Side-chain substitutions in a minibinder against a DUF2267 protein

The target is a DUF2267 domain-containing protein from Streptomyces.

Target sequence: MAKTPVAVPEPRDAGVVDVVAGHSWDDLVARVREAGLYPTQEQAERVTRAVLAALGEQVVGDERVDLARALPEEAARIVAAQVPAHTPPAAAEFVDELSRRLPNATQATARWDTTSVLGVLPGLVGDDLTHRLLAQLPAGYALLFGQAELPRAV

Starting minibinder sequence: SKKEKIKKAQELVQEAAKTIVESLQKVRQARLDNKDGKITGKELAKKIFKIETKAGKKLLAIVEEFNSVANGDPDFKELEDQLVDVLALLLM

Folding the sequences together gives this model.
């Protein structure tokens, strides 16, 4: 969904931060840092980049385009740069593959990193797009996005 | 009837997903409590063990009931694959 950002006031008042400020890359990374309890912004950024790249390998079609439009420009660039796979792996395999891209990762820390990033997305891109993305992915991805309700099966 | 069994199997898969998400959220809260100094690392390890053990017991019961309902019938393969998919996230 191409939402015109609510006209975030230009900083005529530098102390005012609009609730939609989550559309900037730095704000996305800060949300991830908070969710994942990462000690530095730099670590949160590395995790965010890896997870978004992995997600970009799995989503296709209109939902891919809408995702890129809903994300901050840098995040959209990361997703768009990927060559989508023919068939998305199951969620556990997605996490396992990510564990091989993250330094010193275990499957448990990769799961934490994945949910820390993907769990931020529904609040950023909205429920409708989240549900559309999940509908094209294996059921377990709902859990990676922090959603208890699985998409309609079969 | 098979329709009733399929509905029950769907409910079990959904219950497994809910159990897993709730467990992950509880672990995240416990880690936040530890970072905020509300609990020690020893208390954190204990809480995580209890959370995961409780979830594991619930998930085992769900799997046993799913297997009983599905009884190896290939018509349940898609639901079985969904169940395996969600279970793998906690049991990796």
């Amino acid at each position: 969904m191409a939402k015109t950002p609510v006209a975030v006031p230009e900083p005529r008042d530098a102390g005012v931060v609009d609730v939609v400020a989550g559309h900037s890359w730095d704000d996305l990374v800060a949300r991830v840092r908070e969710a994942g309890l990462y000690p530095t912004q730099e670590q949160a950024e590395r995790v965010t980049r890896a997870v978004l790249a992995a997600l970009g390998e799995q989503v296709v079609g209109d939902e891919r385009v809408d995702l890129a439009r809903a994300l901050p420009e840098e995040a959209a660039r990361i997703v768009a740069a990927q060559v989508p796979a023919h068939t998305p792996p199951a969620a556990a395999e997605f996490v396992d593959e990510l564990s091989r891209r993250l330094p010193n990762a275990t499957q448990a820390t990769a799961r934490w990193d994945t949910t820390s990033v993907l769990g931020v997305l529904p609040g950023l891109v909205g429920d409708d797009l989240t549900h559309r993305l999940l509908a094209q992915l294996p059921a377990g991805y709902a859990l990676l996005f922090g959603q208890a309700e699985l998409p309609r099966a079969v | 009837s098979k329709k009733e069994k399929i509905k029950k199997a769907q409910e079990l898969v959904q219950e497994a997903a809910k159990t897993i998400v709730e467990s992950l959220q509880k672990v995240r809260q416990a880690r936040l409590d530890n970072k905020d100094g509300k609990i020690t690392g020893k208390e954190l390890a204990k809480k995580i063990f209890k959370i995961e053990t409780k979830a594991g017991k619930k998930l085992l019961a769900i799997v046993e009931e799913f297997n009983s309902v599905a009884n190896g019938d290939p018509d349940f393969k898609e639901l079985e694959d969904q169940l395996v998919d969600v279970l793998a996230l906690l049991l990796m």

All structures and binding outcomes described here are computed predictions, and none has been measured experimentally.

The starting design is the first template, the best design so far, to which mutations are applied. The first candidate carries Lys35Leu in helix 1, where the lysine rests against target Leu37. Relative to the template, predicted binding is much weaker. Leucine still meets Leu37, but binder Arg28 loses its hydrogen bonds to target Thr115 and Ser116, and binder Val21 leaves target Leu143. The cost may therefore come from a shift in how the helix sits.

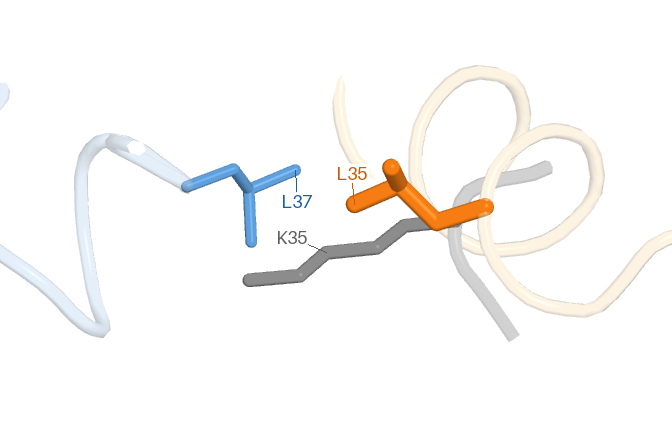
Lys35Leu beside target Leu37, with the old side chain in gray, the new one in orange and the target in blue. In every panel, a dashed line is a polar contact in that particular model; some don't hold up in repeat predictions, and the text doesn't count them.

The next candidate is Lys18Glu/Arg31Phe/Val86Pro. In helix 1, Lys18 grazes target Ala148 and Arg31 lies against target Trp112, while Val86 in helix 3 contacts target Leu143 and Leu150. This variant is predicted to associate less readily than the template. Glu18 and Phe31 preserve the old contacts, but Pro86 keeps only Leu143. Proline lacks the amide hydrogen that helical bonding requires and is a plausible cause, although its effect is not isolated.

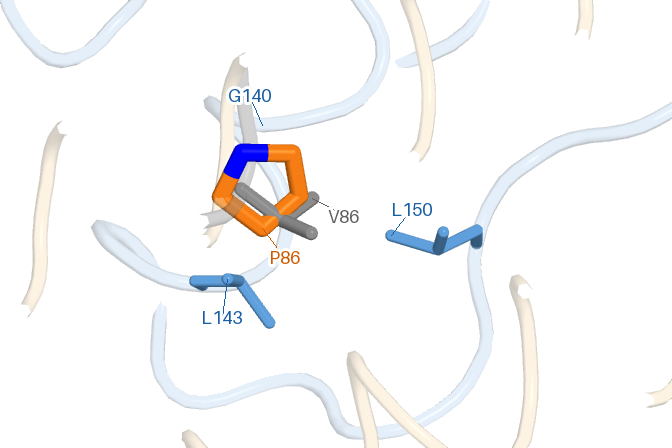
Val86Pro with target Gly140, Leu143 and Leu150.

Arg28Thr replaces a helix 1 arginine that lies against target Trp112 and hydrogen-bonds to the target's Thr115, Ser116 and Ala35 backbone. The computed consequence is that binding worsens greatly. No reliable bound arrangement emerges, so new contacts cannot be described. Threonine is probably too short to span these partners.

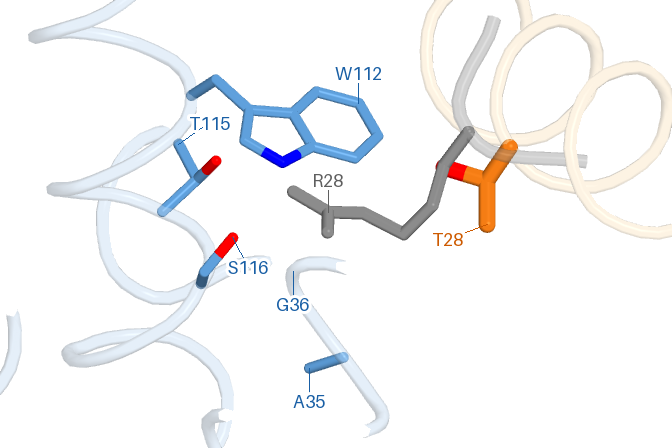
Arg28Thr with target Ala35, Trp112, Thr115 and Ser116.

Earlier in helix 1, Gln14Arg alters a glutamine that hydrogen-bonds to the target backbone at Ala148 and Leu150 and touches Glu149 between them. The predicted outcome is a strongly destabilized complex. Arg14 forms no persistent contact with the target. A glutamine amide both donates and accepts hydrogen bonds, which likely suits exposed backbone better than the longer arginine side chain, a donor only.

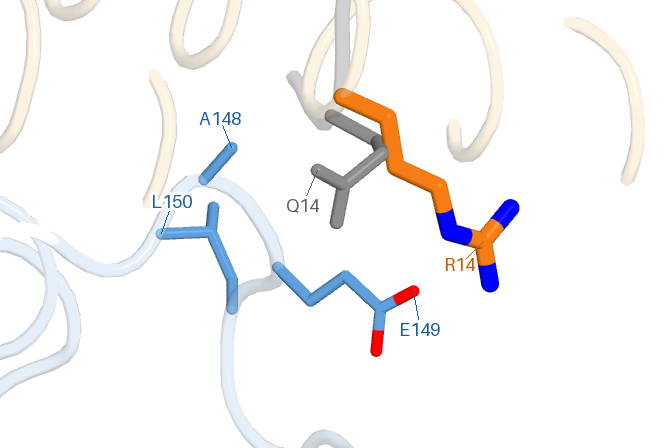
Gln14Arg with target Ala148, Glu149 and Leu150.

Arg28Gln puts a neutral amide in place of the arginine linking target Ala35, Trp112, Thr115 and Ser116. It is expected to weaken binding severely. The binder cannot be placed on the target with confidence, which suggests that polarity alone does not replace the reach and charge of arginine.

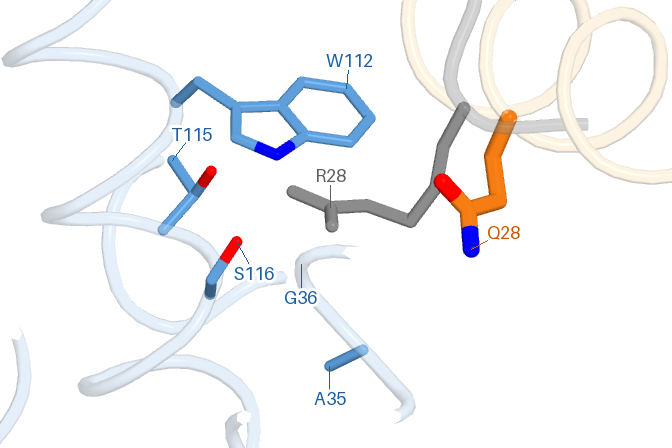
Arg28Gln with target Ala35, Trp112, Thr115 and Ser116.

Leu32Lys changes a helix 1 leucine that sits against target Leu37. Compared with the template, modelled binding is stronger, and this candidate becomes the new template. Lys32 also sits against Leu37, so the contacts do not explain the gain. Its methylene chain may preserve the nonpolar contact while its amine is better suited to solvent or to nearby target Glu34.

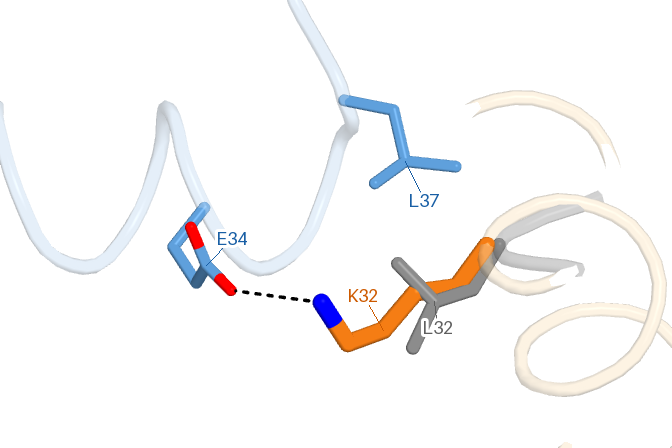
Leu32Lys with target Glu34 and Leu37.

Ile20Arg/Leu89Arg/Met92Phe spans three parts of the binder. Ile20 in helix 1 contacts target Leu143, and Leu89 in helix 3 contacts target Leu143, Leu144 and Arg111, with a backbone hydrogen bond to that arginine. The terminal Met92 brushes target Gln107 and Arg111. In the prediction, this variant associates far less readily than the template. It has no dependable bound position. Placing two charges against the target's leucines is a likely penalty, but the three mutations cannot be judged separately.

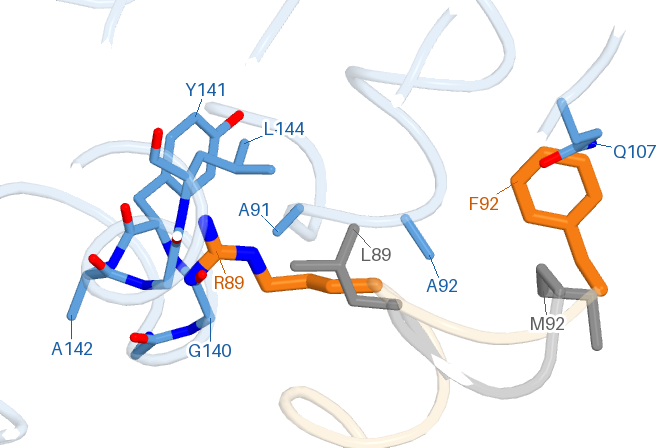
Leu89Arg/Met92Phe, overlaid on the template's bound position, with target Ala91, Ala92, Gln107, Leu143 and Leu144.

In Gln10Asn/Arg28Lys/Glu78Gln, two sites are peripheral: Gln10 in helix 1 skims target Ala153, and Glu78 in helix 3 skims target Val154. Arg28 in this template bonds to the target's Thr115 and Ser116 and to its backbone at Ala35 and Trp112. The consequence for predicted binding is a large decline. Asn10 keeps its marginal contact and Gln78 has no stable one. Lys28 still touches Trp112 but retains only the bonds to Ala35 and Ser116. Elsewhere, binder Gln14 trades target Ala148 and Glu149 for packing against Leu150, and binder Met92 settles against target Arg111. A single amine may be unable to reproduce the guanidinium network, though the other mutations could contribute.

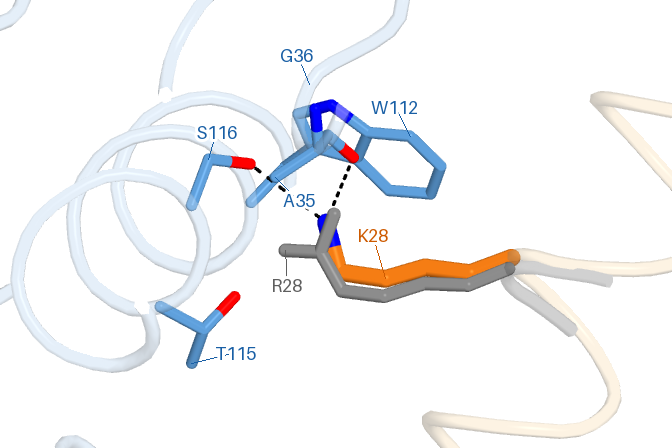
Arg28Lys with target Ala35, Trp112, Thr115 and Ser116.

Asp85Tyr replaces a helix 3 aspartate that lightly touches target Ala90, Pro138, Ala139 and Gly140. The modelled outcome is a much less stable complex. Tyr85 leans on Ala90 and binder Leu24 gains contact with target Trp112 and Thr115, but the backbone of binder Leu90 loses its bond to target Arg111. The bulky ring perhaps displaces helix 3, at a cost the added contacts do not repay.

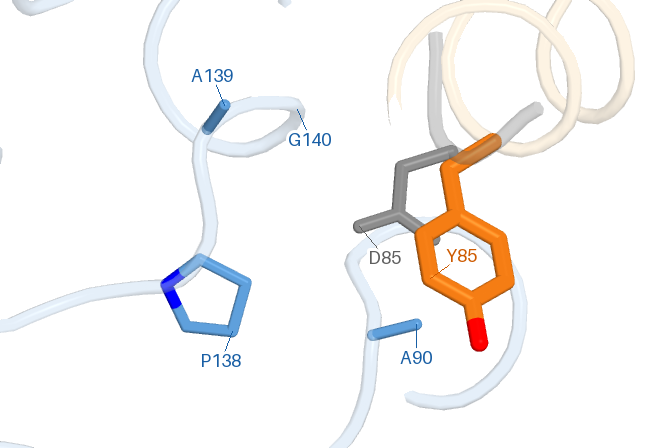
Asp85Tyr with target Ala90, Pro138, Ala139 and Gly140.

Arg28His introduces an imidazole where arginine engages target Ala35, Trp112, Thr115 and Ser116. It is expected to weaken binding. His28 keeps the Ala35 backbone bond and still lies against Trp112, but the other hydrogen bonds disappear, and binder Lys35 parts from target Leu37. The ring seems to fill part of the arginine's role while lacking the reach for the two hydroxyl-bearing residues.

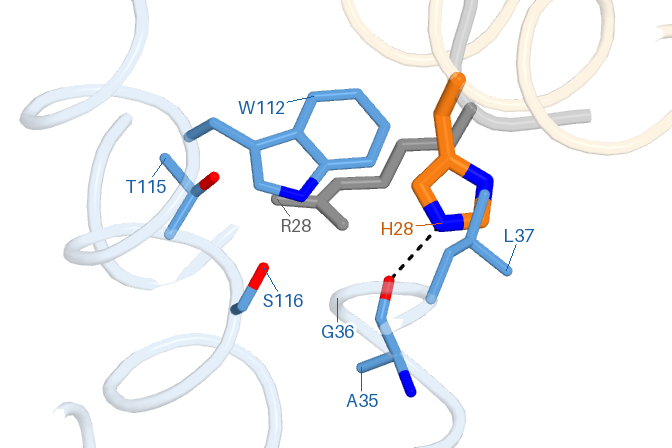
Arg28His with target Ala35, Leu37, Trp112, Thr115 and Ser116.

Gln25Tyr/Arg28Gln/Lys35Val runs along helix 1, where Gln25 just reaches target Gly146, Arg28 holds its network around target Trp112, and Lys35 covers target Leu37. Against the template, computed binding is far weaker. Tyr25 finds no lasting partner, Gln28 keeps only the Ala35 bond and Trp112 packing, and Val35 scarcely meets Leu37. Arg28Gln alone is already costly in the starting design and may account for much of this loss.

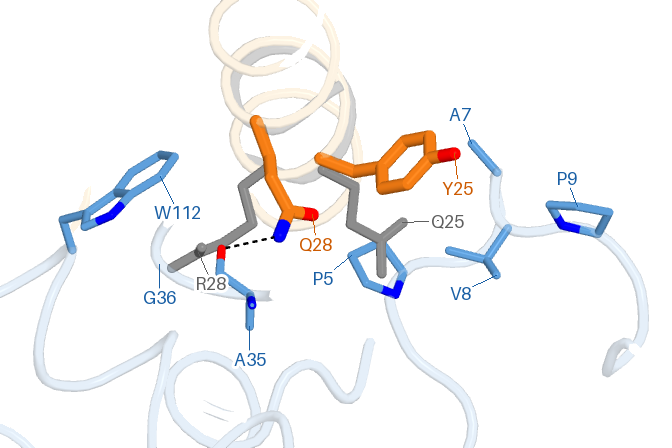
Gln25Tyr/Arg28Gln with target Pro5, Ala7, Val8, Pro9, Ala35 and Trp112.

Val13Met/Gln14Ile/Arg28Gly also lies in helix 1. Val13 grazes target Leu150, Gln14 bonds to the target backbone at Ala148 and Leu150, and Arg28 bridges target Ala35 and the helix bearing Trp112. The variant is predicted to associate much less readily than the template, and no trustworthy complex is obtained. Neither isoleucine nor glycine can form side-chain hydrogen bonds, so both polar anchors are presumably lost.

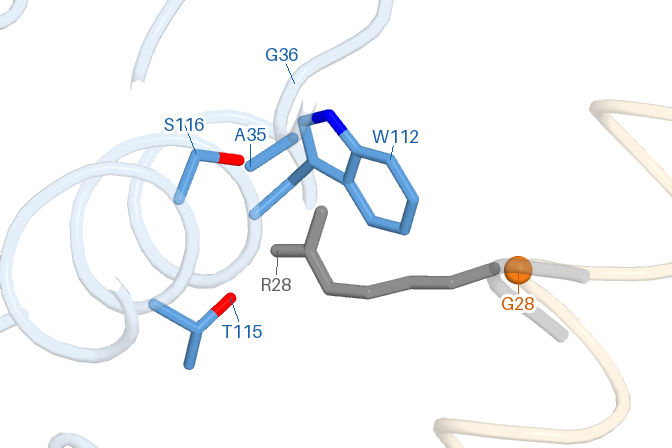
Arg28Gly with target Ala35, Trp112, Thr115 and Ser116.

Ile20Tyr/Val86Ser/Leu89Phe changes three residues that converge on target Leu143. Val86 also touches target Leu150, and Leu89 touches target Arg111 and Leu144. Their joint consequence is that modelled binding worsens sharply. Tyr20 stays on Leu143 and Phe89 adds target Ala91, Ala92 and Val95, but Ser86 only brushes Leu143. Binder Val21 moves from target Leu143 to Gly146, binder Leu24 meets target Trp112 and Thr115, and binder Leu90 loses its backbone bond to target Arg111. Two larger rings and a small polar residue probably distort a closely fitted aliphatic cluster.

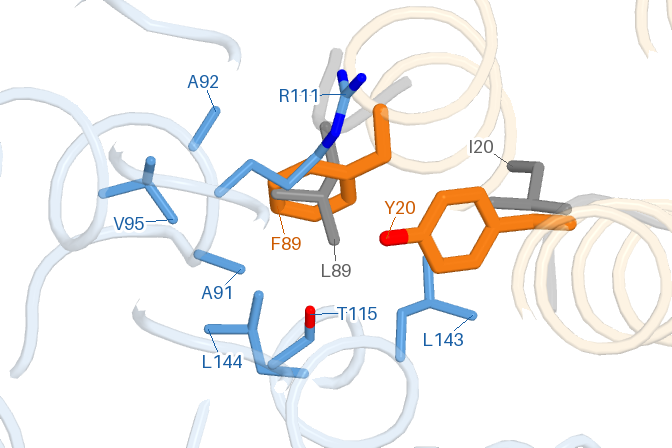
Ile20Tyr/Leu89Phe with target Ala91, Ala92, Val95, Arg111, Leu143 and Leu144.

In Gln25Lys/Gln82Met/Leu90Phe, the original Gln25 of helix 1 lightly touches target Gly146. In helix 3, Gln82 rests on target Ala139 and the Leu90 backbone bonds to target Arg111. The predicted outcome is a more stable complex, and all three mutations pass into the template. Lys25 now hydrogen-bonds to the Gly146 backbone, while Met82 and Phe90 keep the earlier contacts. Binder Leu24 gains packing against target Arg111, as does binder Asp85 against target Ala90 and Ala91, although binder Val86 leaves target Leu150. The new bond and a less polar neighbor for Ala139 could both help, but no single mutation can be credited.

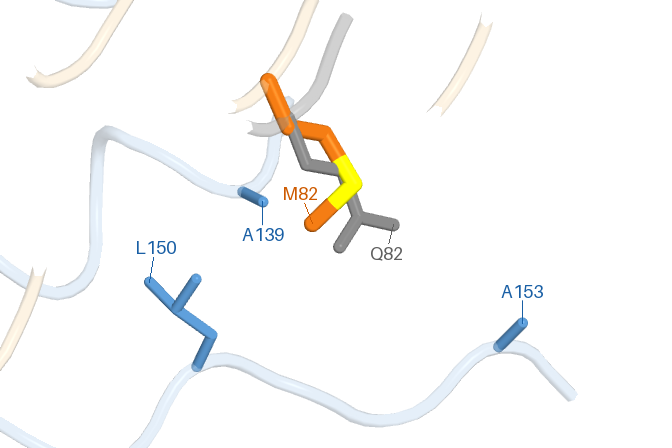
Gln82Met with target Ala139, Leu150 and Ala153.

Arg28Gln/Asp85Asn/Leu89Phe removes the arginine that bonds to target Ala35, Thr115 and Ser116 and alters two helix 3 residues. Asp85 here touches target Ala90 and bonds to the target backbone at Ala91 and Ala92, while Leu89 nestles among target Ala91, Ala92, Leu143 and Leu144. The combination is expected to weaken binding greatly. Gln28 loses Thr115 and Ser116, Asn85 merely grazes Ala90, and Phe89 exchanges the two alanines for packing against target Arg111, which binder Leu24 and Met92 relinquish. Beyond the likely cost of Arg28Gln, a neutral amide may suit these backbone groups less well than a carboxylate.

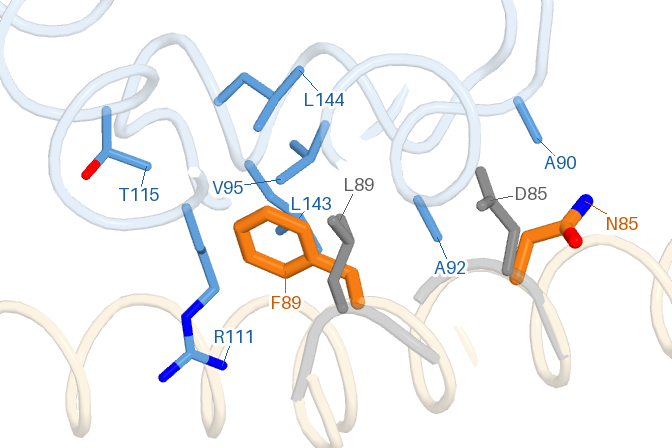
Asp85Asn/Leu89Phe with target Ala90, Ala92, Arg111, Leu143 and Leu144.

Met92Ser shortens the binder's terminal loop residue, which in this template lies across target Ala92, Val95, Asp96, Gln107 and Arg111. Relative to the template, predicted binding is weaker. Ser92 only skims Gln107 and Arg111. In helix 1, binder Lys18 leaves target Ala148, and binder Lys25 and Lys35 lose their bonds to the target backbone at Gly146 and Leu37. The long, flexible methionine probably covers a surface that serine cannot, and may help steady the whole binder.

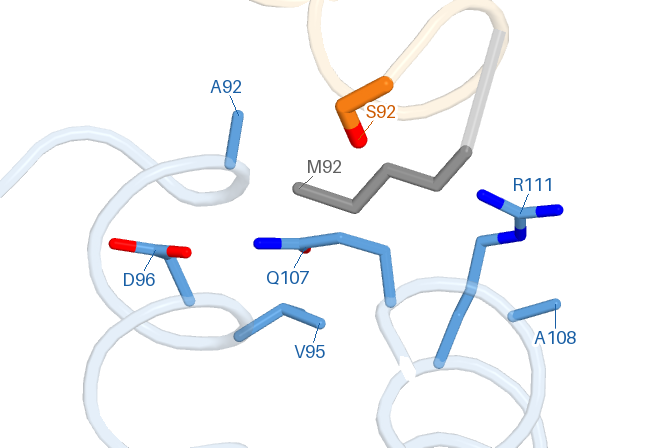
Met92Ser with target Ala92, Val95, Asp96, Gln107 and Arg111.

The best design overall carries Gln25Lys/Leu32Lys/Gln82Met/Leu90Phe. It is predicted to bind far better than the starting design, and its interface is modelled with confidence.

Final sequence: SKKEKIKKAQELVQEAAKTIVESLKKVRQARKDNKDGKITGKELAKKIFKIETKAGKKLLAIVEEFNSVANGDPDFKELEDMLVDVLALFLM

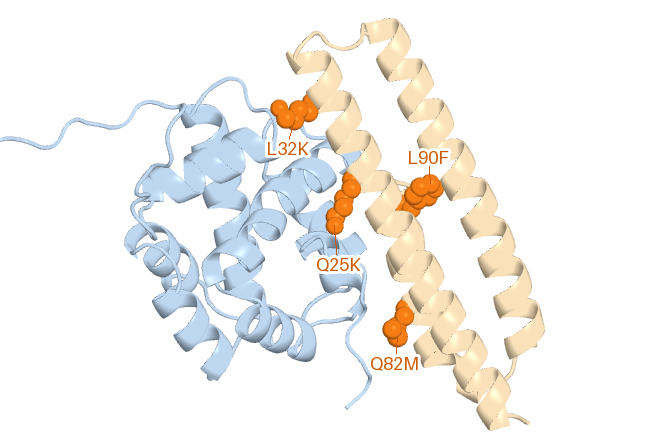
The final complex, with the target in pale blue, the binder in pale orange and the Gln25Lys/Leu32Lys/Gln82Met/Leu90Phe side chains as orange spheres.

The predictions favor a binder with two polar anchors on helix 1. Position 28 calls for arginine, which lies against target Trp112 and bonds to target Ala35, Thr115 and Ser116, and every candidate that replaces it fares worse. Position 14 favors glutamine, whose amide pairs with the target backbone at Ala148 and Leu150. Around target Leu143, the preferred binder residues are aliphatic: Ile20, Val21, Val86 and Leu89. A small acidic residue at binder position 85 and a long nonpolar one at 92 suit the target surface around Ala91, Ala92 and Val95. At the edges, the predictions favor binder lysines at 32 and 35 beside target Leu37, along with binder Lys25, Met82 and Phe90 as a set.

The single mutations to avoid are the replacements tried at the anchors, leucine at 35, tyrosine at 85 and serine at 92. Charges, aromatic rings, serine and proline in the aliphatic cluster also appear unfavorable, although that evidence comes only from combined mutations. Added bulk that gains contacts while breaking existing hydrogen bonds is not expected to improve binding to this target.